# Substitutions in an antibody Fv against the TsaA-like domain of PYRAB06630

The target was the TsaA-like domain of the probable S-adenosyl-L-methionine-binding protein PYRAB06630 from Pyrococcus abyssi.

Target sequence: YRPIGIIHSPFKEPKDVPIQASAAKDIEGTVEVFPEFSEGLKDIEEFSHIILIYHFHRAKFKGLLVEPYMHEEKHGVFATRAPARPNPIGISVVRLVERKGNILRIRDVDILDGTPLLDIKPYVPEFDVREN

Starting Fv, with VH and VL each numbered sequentially: VH: EVQLVQSGAEVKKPGASVKVSCKASGYTFTDHQMHWVRQAPGQGLEWIGYISPYFGSTTYRRKFQGRVTMTADTSTSTVYMELSSLRSEDTAVYYCARGDDGAASRYFDYWGQGTLVTVSS VL: DVQVTQSPSSLSASVGDRVTITCRSSQSVSYLGRVGSLSWYLHKPGKAPQLLIYEISNRASGVPDRFSGSGSGTDFTLTISSLQPEDFATYYCQQSRKGLWTFGQGTKVEIK

Backbone model:
């Protein structure tokens, strides 16, 4: 896959990134989409939330069993959202605050600064919400 | 306490321009778009456009494109709306209105007191 | 283009009456995750408009609970359960969608 942009956030090091979604509430960032893909953003501001698909570019794969929290039992990596996985792809739902050209102002950011963006999808509750 | 305080009433002749100010206080100025809405005598509310103080970017209703200019001064937390080539139909009370903090402001939670602009020969 | 139509254009009612104002939009407020909102404002002569209801049914801060909003799709209502003397005003619905902010034509509520 090739990046289509860069995610900017206040989190300069992996240790600074919030683990829980509640800790990311209202944290501001931006998405810079590269100019050659900018036309693909037409109408994106009609959505309150977007799904960012990105590369955990600093993660190192160390095996298929992971300990997602300190002192917890190991789990298969696919039963977790841990960055250290065979293909280190992350997903995050963020709030779209504003757009100017190829720049998106976002909130609820739980992503490392400088993270390569792979794709954007709209968050559509009718498709994406699943209840028991 | 959120407050939007507008400049005073104006009387103008046709063909002139008017510049109305809206000073914001009580919140982070760059977190909200500022919209302008007017009401001509005996008429309903009419949306004019908005400015993003964060980006400095503007969007105007097509009817006003080419006649309206909005600017923001973040050092004084003040938004300005200038309407040029005034006509008698532009006689109205002009309001600034703060949008909610979403990507497209969905509603206007605080309003200025209004500025009467009268265009007469 | 989104068109927003209120009814009635005016009404007269007595203190204590239940009042219902309707707002109809030419397009749905929300569609497949696309954000739209419908809100209601009170406007008295010589005063700024005041937000009453945002996002269809949420009362703004300080708004008495006699005001309620409801609806979905293209049809929405503002209800005043027991009209008070201070409720004499013109009421506007407002829709936002696709970079457009559209007000209904207004409903003037007069007290008999």
């Amino acid at each position: 896959y090739r990046p289509i942009g860069i995610i900017h956030s206040p989190f300069k090091e992996p240790k600074d990134v919030p683990i829980q979604a509640s800790a990311a509430k209202d944290i501001e960032g931006t998405v810079e989409v590269f100019p050659e893909f900018s036309e693909g953003l037409k109408d994106i501001e009609e959505f309150s939330h977007i799904i960012l698909i990105y590369h955990f570019h600093r993660a190192k794969f160390k095996g298929l069993l992971v300990e997602p929290y300190m002192h917890e039992e190991k789990h298969g990596v696919f039963a977790t959202r841990a960055p250290a996985r065979p293909n280190p792809i992350g997903i995050s739902v963020v709030r779209l605050v504003e757009r100017k050209g190829n720049i998106l102002r976002i909130r609820d950011v739980d992503i490392l600064d400088g993270t390569p963006l792979l794709d954007i999808k709209p968050y559509v509750p009718e498709f994406d919400v699943r209840e028991n | 306490e959120v407050q939007l305080v507008q400049s005073g009433a104006e009387v103008k002749k046709p063909g002139a321009s008017v510049k109305v100010s809206c000073k914001a206080s009580g919140y982070t100025f760059t977190d909200h778009q500022m919209h302008w809405v007017r009401q001509a005598p005996g008429q309903g509310l009419e949306w004019i456009g908005y400015i993003s103080p964060y980006f400095g970017s503007t969007t105007y209703r097509r009817k006003f494109q080419g006649r309206v200019t909005m600017t923001a001064d973040t050092s004084t937390s003040t938004v300005y709306m200038e309407l040029s080539s005034l006509r008698s139909e532009d006689t109205a009370v002009y309001y600034c209105a703060r949008g909610d903090d979403g990507a497209a402001s969905r509603y206007f939670d605080y309003w200025g007191q209004g500025t009467l602009v009268t265009v007469s020969s | 283009d989104v068109q927003v139509t209120q009814s009635p254009s005016s009404l007269s009612a007595s203190v204590g009456d239940r009042v219902t104002i309707t707002c109809r939009s030419s397009q749905s407020v929300s569609y497949l995750g696309r954000v739209g909102s419908l809100s209601w404002y009170l406007h008295k002569p010589g005063k700024a408009p005041q937000l009453l209801i945002y996002e269809i049914s949420n009362r703004a801060s300080g708004v008495p609970d006699r005001f309620s909003g409801s609806g979905s799709g293209t049809d929405f209502t503002l209800t005043i359960s027991s009209l008070q003397p201070e409720d004499f005003a013109t009421y506007y619905c407002q829709q936002s969608r696709k970079g457009l902010w559209t007000f209904g034509q207004g409903t003037k509520v007069e007290i008999k």

All structures and binding effects described here, however plausible, were predicted rather than measured.

## Design 1: VH aspartate 31 to tyrosine and phenylalanine 55 to lysine; VL valine 35 to arginine

Predicted affinity fell sharply from that of the starting Fv, the initial reference, and no reliable pose emerged. VH Asp31 had formed salt bridges with target Arg105 and Arg107, VH Phe55 had lain against target Glu98, Arg99, Lys100, Ile103 and Arg105, and VL Val35 against target Glu46, Phe47 and Ser48. Removing an acid and adding a lysine near these basic residues may have been unfavorable.

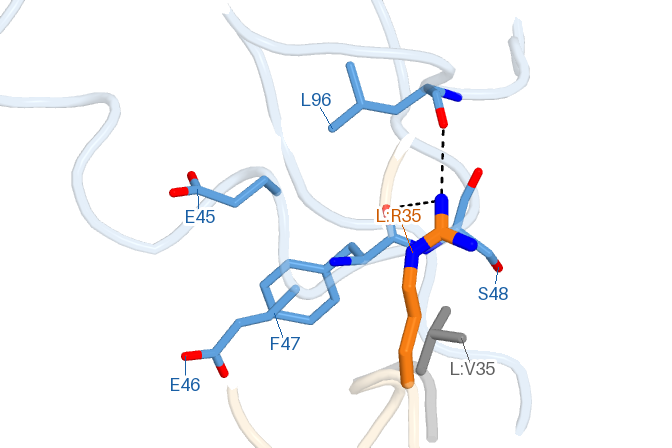
VL valine 35 to arginine near target Glu46 and Phe47, with the old side chain gray, the new one orange and the target blue. Here and below, any dashes link polar atoms that lie close in one sampled model; the text goes by what most predictions agree on, which may be fewer bonds.

## Design 2: VH alanine 103 to isoleucine; VL glycine 33 to tyrosine and arginine 34 to phenylalanine

This design was predicted to bind far worse and could not be placed with confidence. VH Ala103, in CDR-H3, had sat against target Leu96 and Val97, sharing a backbone hydrogen bond with the latter, while VL Arg34 had paired with target Glu46. Such a close backbone approach might leave little room for a branched isoleucine.

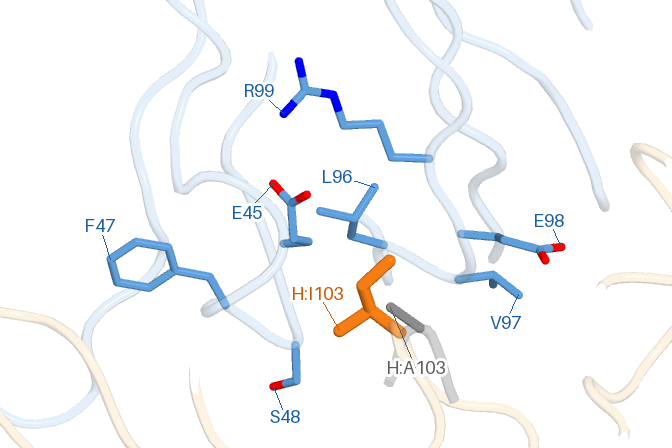
VH alanine 103 to isoleucine beside target Leu96 and Val97.

## Design 3: VH threonine 30 to tryptophan and phenylalanine 55 to arginine; VL valine 35 to isoleucine

The modelled interaction became much weaker, with no dependable pose. VH Thr30 and VL Val35 had made backbone hydrogen bonds to target Arg105 and Glu46, respectively. As in design 1, a cation replaced the VH Phe55 ring beside a basic patch, a plausible but unisolated cause.

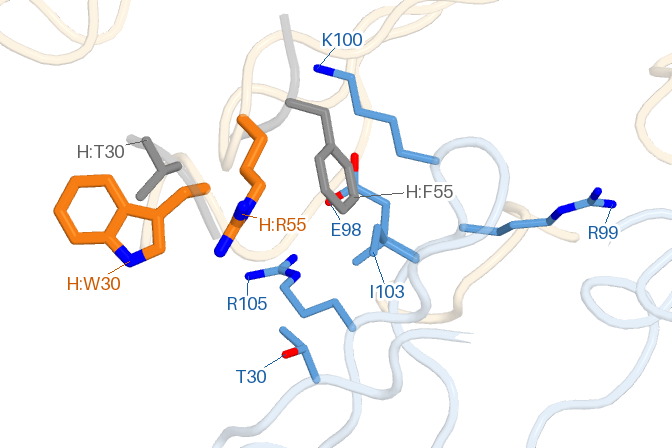
VH phenylalanine 55 to arginine and threonine 30 to tryptophan near target Lys100 and Arg105.

## Design 4: VH glycine 102 to tyrosine; VL serine 30 to asparagine

Predicted affinity was essentially unchanged, and the reference was kept. Whereas VH Gly102 had only grazed target Val97, the tyrosine rested against target Ser48 and Arg95. This gain was perhaps offset, as VH Gln33 lost its hydrogen bond to target Glu98 and VH Phe55 left target Ile103 and Arg105. VL position 30 made no lasting contact.

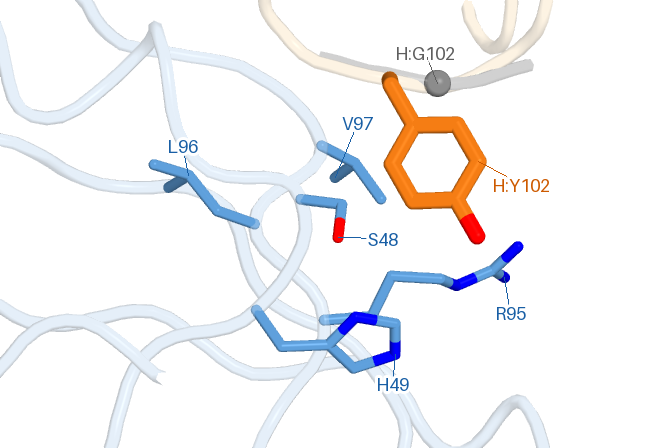
VH glycine 102 to tyrosine beside target Ser48 and Arg95.

## Design 5: VH histidine 32 to tyrosine and glycine 102 to tyrosine; VL glycine 36 to asparagine

This combination was predicted to bind better and became the reference. VH Tyr102 again met target Ser48 and Arg95, but neither VH position 32 nor VL position 36 engaged the target steadily, before or after. Since the same tyrosine packing had brought no net gain in design 4, the contacts did not explain the improvement.

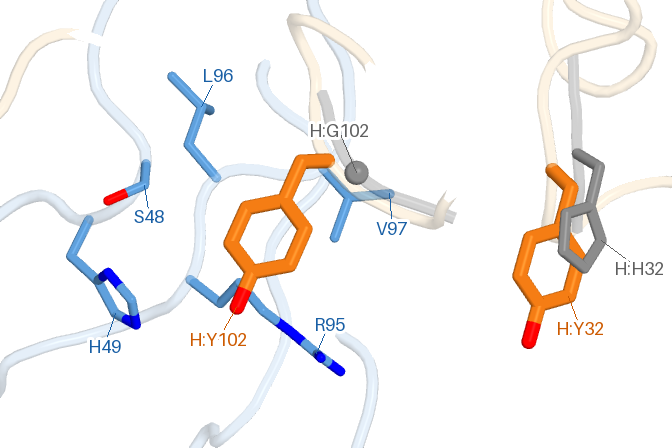
VH glycine 102 to tyrosine and histidine 32 to tyrosine, with target Ser48 and Arg95.

## Design 6: VH tyrosine 32 to histidine and tyrosine 102 to glycine

These reversions left the modelled interaction about as strong, and design 5 remained the reference. Packing against target Ser48 and Arg95 disappeared with VH Tyr102, while VH Gln33 regained its bond to target Glu98. Only VL Asn36 now differed from the start, suggesting that it underlay the earlier gain, possibly by shaping CDR-L1.

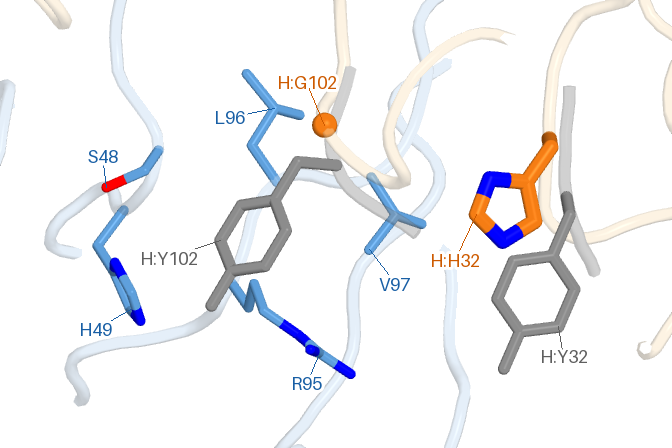
VH tyrosine 102 to glycine and tyrosine 32 to histidine, with target Arg95 and Val97.

## Design 7: VH aspartate 101 to serine and tyrosine 102 to aspartate; VL serine 37 to threonine and lysine 98 to serine

Predicted affinity decreased. VH Asp101 had formed salt bridges with target Arg95 and Arg107, which serine scarcely reached. The new VH Asp102 paired with target Arg95 but lacked the tyrosine's packing, so shifting the acid along CDR-H3 may have been a poor exchange. Both VL positions had little or no contact throughout.

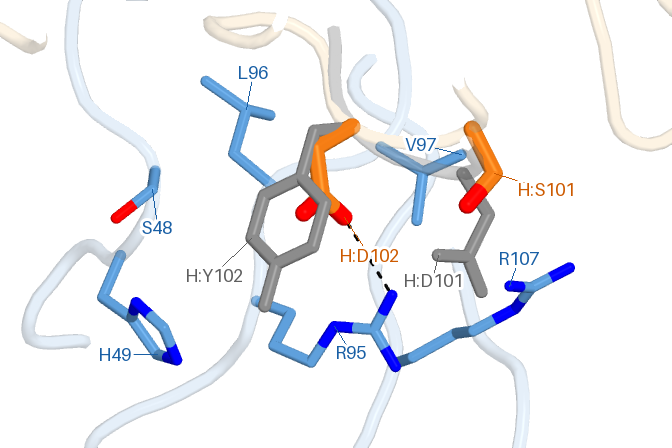
VH tyrosine 102 to aspartate and aspartate 101 to serine near target Arg95 and Arg107.

## Design 8: VH threonine 30 to tyrosine; VL tyrosine 31 to histidine

The modelled interaction grew stronger, and both substitutions were carried forward. VH Tyr30 kept the backbone bond to target Arg105, and neither residue at VL position 31 made steady contact. The benefit may have been indirect: VH Gln33 bonded to target Glu98, VH Ser57 met target Lys100, and VH Ala104 paired its backbone with that of target Glu45.

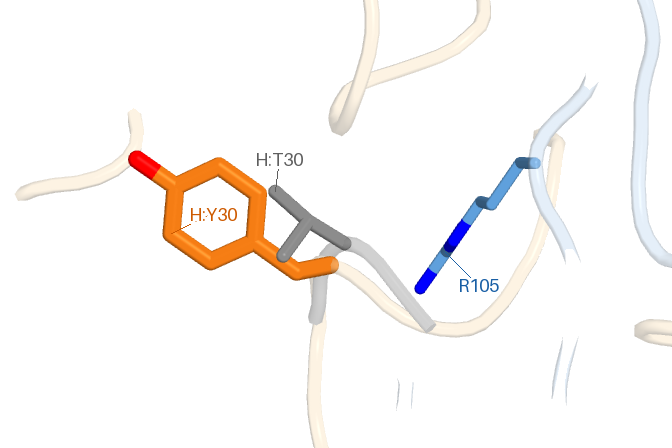
VH threonine 30 to tyrosine beside target Arg105.

## Design 9: VL serine 37 to threonine and isoleucine 56 to threonine

The pair was predicted to bind worse than the reference, now design 8. Neither position, in CDR-L1 and CDR-L2 respectively, touched the target consistently. However, the recently gained contacts of VH Gln33, Ser57 and Ala104 were lost, hinting at a shift in how the Fv sat.

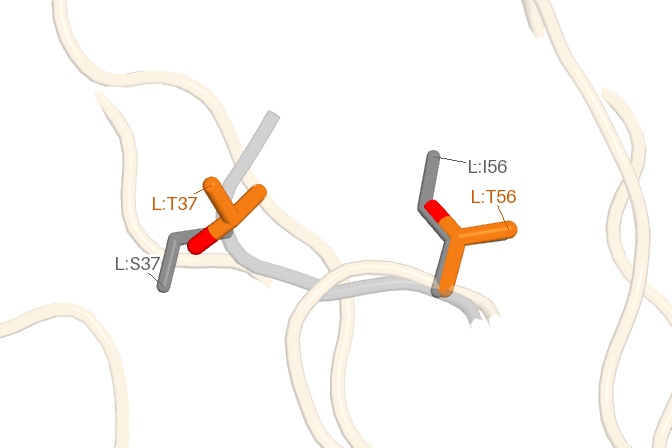
VL serine 37 to threonine and isoleucine 56 to threonine, with the old binder overlaid on the new pose and no target residue near enough to draw.

## Design 10: VH tyrosine 30 to threonine, aspartate 100 to serine and tyrosine 107 to arginine; VL valine 29 to isoleucine

Predicted affinity increased, making this the new reference. The restored VH Thr30 retained the backbone bond to target Arg105, which evidently tolerated either side chain. The other positions had no persistent target contact before or after. Altered loop shape or a more positive CDR-H3 might have helped, but the contacts offered no explanation.

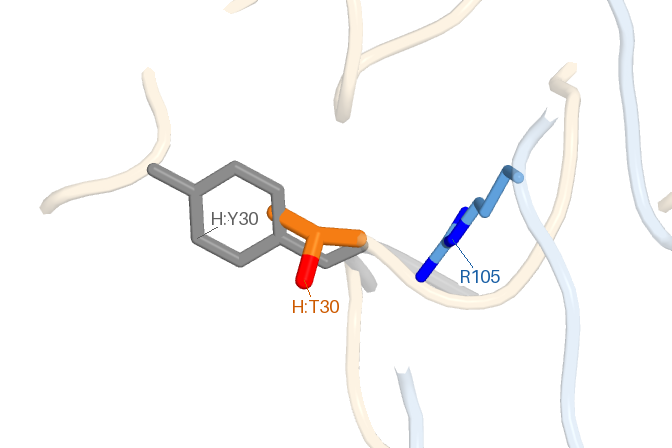
VH tyrosine 30 to threonine beside target Arg105.

## Design 11: VH aspartate 31 to asparagine; VL arginine 34 to serine and lysine 98 to glycine

Relative to design 10, the modelled interaction weakened. VH Asn31 made hydrogen bonds in place of salt bridges to target Arg105 and Arg107. VL Ser34 still touched target Glu46 and Phe47 but lacked the ion pair, and VL Gly98 gave up the lysine's bridge to target Asp43. Together these losses probably outweighed a new bridge from VH Arg106 to target Glu46.

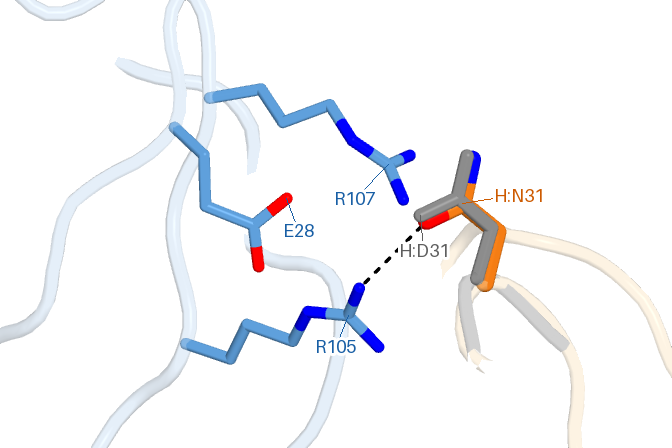
VH aspartate 31 to asparagine near target Arg105 and Arg107.

## Design 12: VH aspartate 101 to leucine; VL arginine 34 to phenylalanine

This design was predicted to bind about as well, and the reference stood. Salt bridges from VH Asp101 to target Arg107 and from VL Arg34 to target Glu46 vanished. In possible compensation, VL Phe34 lay across target Asp43, Glu46 and Phe47, and VH Arg106 paired with target Glu46. The phenylalanine was thus unlikely to explain design 2 alone.

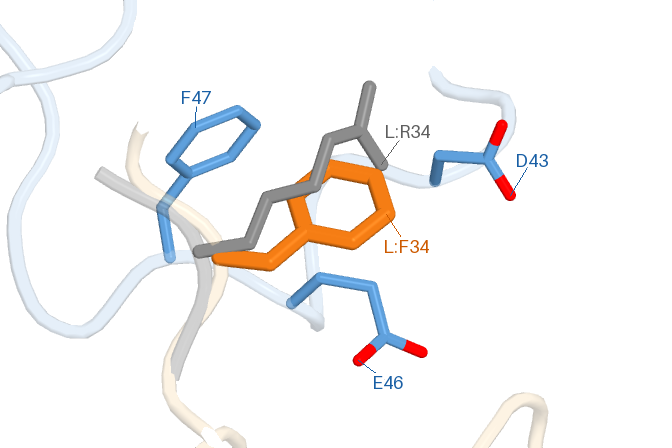
VL arginine 34 to phenylalanine beside target Asp43, Glu46 and Phe47.

## Design 13: VH aspartate 31 to glutamate; VL glycine 33 to isoleucine

A large decrease in predicted affinity followed. The longer VH Glu31 kept a salt bridge to target Arg107 but not to Arg105. VL Ile33 pressed against target Glu46, which glycine had only brushed, while VL Leu32 lost target Phe127. Either acid length or crowding in CDR-L1 could have been responsible.

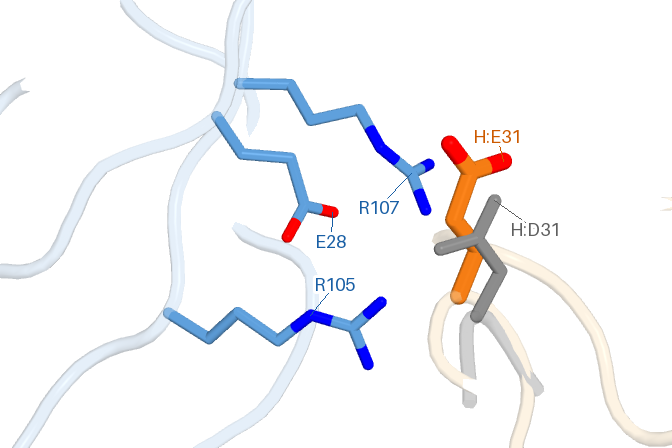
VH aspartate 31 to glutamate near target Glu28, Arg105 and Arg107.

## Design 14: VH tyrosine 54 to valine and arginine 106 to proline

The modelled interaction was far weaker. VH Val54 still touched target Arg105, although valine offers less surface than an aromatic ring. VH Pro106 lost the arginine's hydrogen bond to the backbone of target Glu45, and its rigid ring may also have distorted CDR-H3.

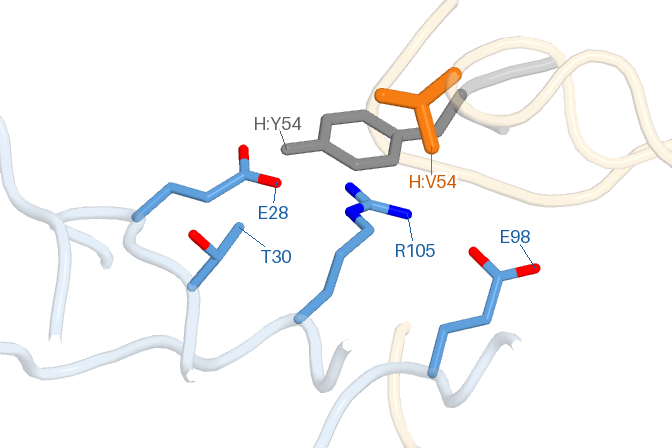
VH tyrosine 54 to valine near target Glu98 and Arg105.

## Design 15: VH alanine 103 to serine; VL lysine 98 to serine

With these serines, the Fv was predicted to bind worse. VH Ser103 preserved the backbone bonds to target Leu96 and Val97 and added hydrogen bonds, but neighboring VH Ala104 lost its hold on target Glu45 and Glu46. VL Ser98 lacked the salt bridge to target Asp43. Either loss might have outweighed the added bonds.

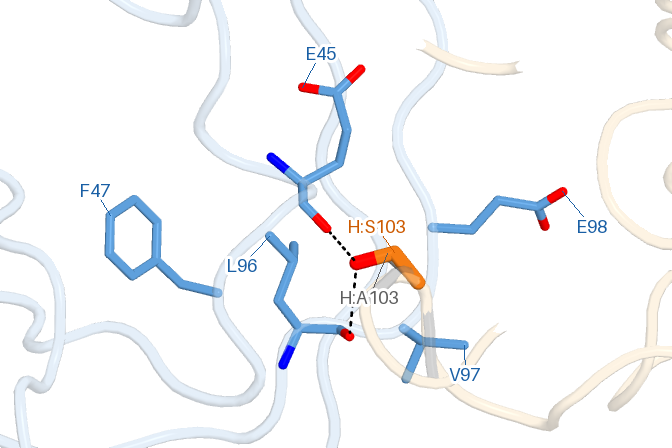
VH alanine 103 to serine beside target Glu45, Leu96 and Val97.

## Design 16: VH glutamine 33 to phenylalanine, aspartate 101 to glutamine and tyrosine 102 to aspartate; VL histidine 31 to tyrosine

Predicted affinity dropped steeply. VH Phe33 touched target Glu98 without the glutamine's hydrogen bond, VH Gln101 lost the bridge to target Arg107, and VH Asp102 retained target Ser48 but not Arg95. VL Tyr31 newly reached target Glu46, apparently too little to repay the lost polar contacts.

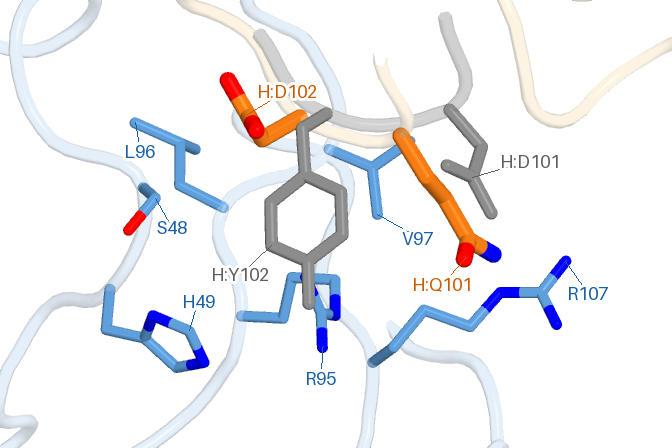
VH tyrosine 102 to aspartate and aspartate 101 to glutamine near target Ser48, Arg95 and Arg107.

## Design 17: VH aspartate 31 to glutamate, glutamine 33 to phenylalanine and alanine 103 to methionine

Binding was predicted to be far worse, and the pose was unresolved. VH Glu31 and Phe33 had each accompanied large losses already. Methionine may additionally have been too long for the space where VH Ala103 had nestled against target Glu45 and Leu96.

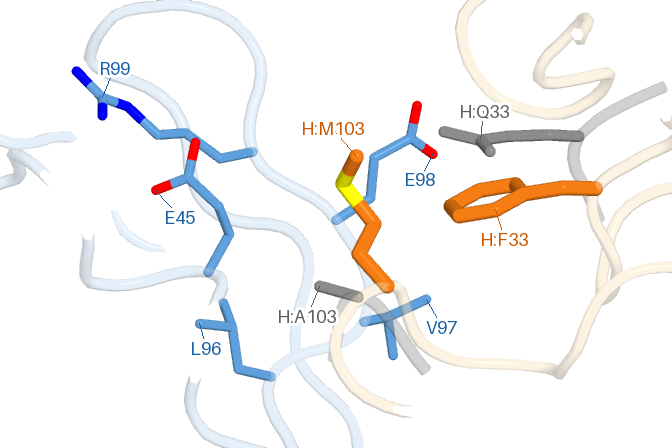
VH alanine 103 to methionine and glutamine 33 to phenylalanine near target Leu96 and Glu98.

## Design 18: VH tyrosine 54 to threonine and alanine 103 to phenylalanine

The modelled interaction weakened greatly, leaving no trustworthy pose. The VH Tyr54 ring that had rested on target Arg105 was gone, and a bulky VH Phe103 could have prevented backbone pairing with target Leu96 and Val97.

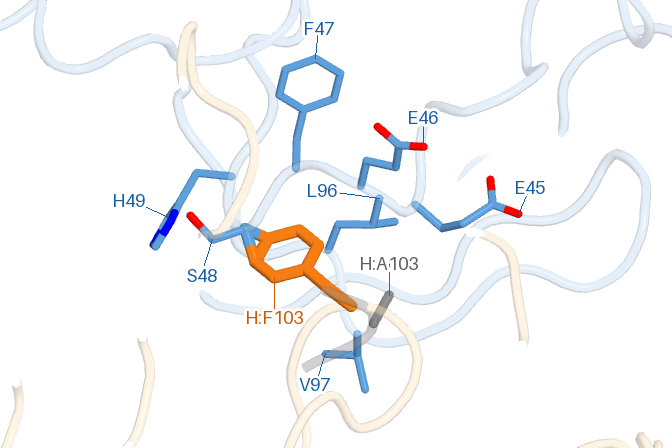
VH alanine 103 to phenylalanine beside target Glu45, Leu96 and Val97.

## Design 19: VH phenylalanine 55 to aspartate, serine 57 to glutamate, alanine 103 to asparagine and arginine 106 to histidine

Predicted affinity was much lower, and no convincing complex was obtained. VH Phe55 and Ser57 had both contacted target Lys100, and VH Ala103 and Arg106 target Glu45. Either charge at VH position 55 had now accompanied a lost pose, suggesting a need for nonpolar packing there, although the other substitutions could also have been responsible.

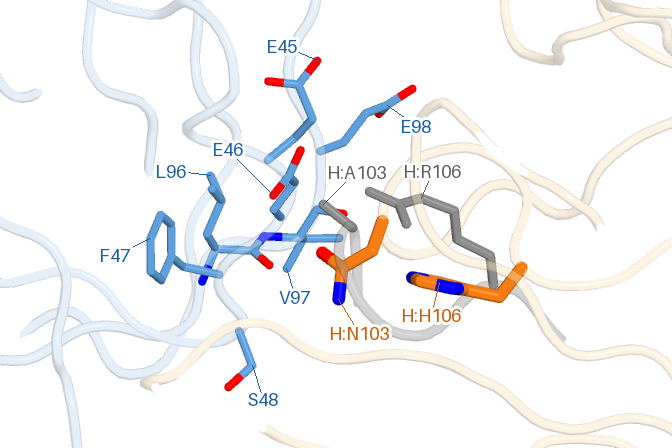
VH alanine 103 to asparagine and arginine 106 to histidine near target Glu45 and Leu96.

## The resulting Fv and the target's preferences

Design 10 was the best overall and was predicted to bind far better than the start, with moderate confidence in its interface. It carried the new residues Tyr32, Ser100, Tyr102 and Arg107 in VH, and Ile29, His31 and Asn36 in VL. Of these, only VH Tyr102 contacted the target steadily.

Final sequence: VH: EVQLVQSGAEVKKPGASVKVSCKASGYTFTDYQMHWVRQAPGQGLEWIGYISPYFGSTTYRRKFQGRVTMTADTSTSTVYMELSSLRSEDTAVYYCARGSDYAASRRFDYWGQGTLVTVSS VL: DVQVTQSPSSLSASVGDRVTITCRSSQSISHLGRVNSLSWYLHKPGKAPQLLIYEISNRASGVPDRFSGSGSGTDFTLTISSLQPEDFATYYCQQSRKGLWTFGQGTKVEIK

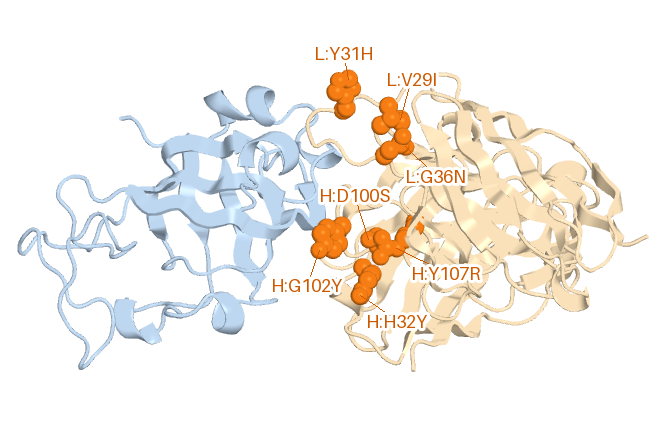
The whole final complex, with the target pale blue, the binder pale orange and side chains that differ from the start as orange spheres.

Because substitutions came in groups, preferences at single positions remained inferences. Along the target's strands, the predictions favored a short acid at VH 31 for target Arg105 and Arg107, hydrogen-bonding side chains at VH 33 and 52 for target Glu98, and aromatic rings at VH 54 and 55 against target Arg105 and its neighbors. They also favored alanine at VH 103, where the backbone paired with target Leu96 and Val97.

At the acidic patch of target Asp43, Glu45 and Glu46, the predictions favored basic partners (VH Arg106, VL Arg97 and VL Lys98) and backbone bonds from VH Ala104 and VL Val35. VL Arg34 and VH Asp101 could jointly give way to hydrophobic residues, and VH Tyr102 appeared dispensable. The models argued against bulk at VH 103 or VL 33, charge at VH 55, aspartate at VH 102, proline at VH 106 and neutralizing VH Asp31 together with the VL basic residues. Predicted gains came from designs that kept the central contacts and altered the surrounding loop residues.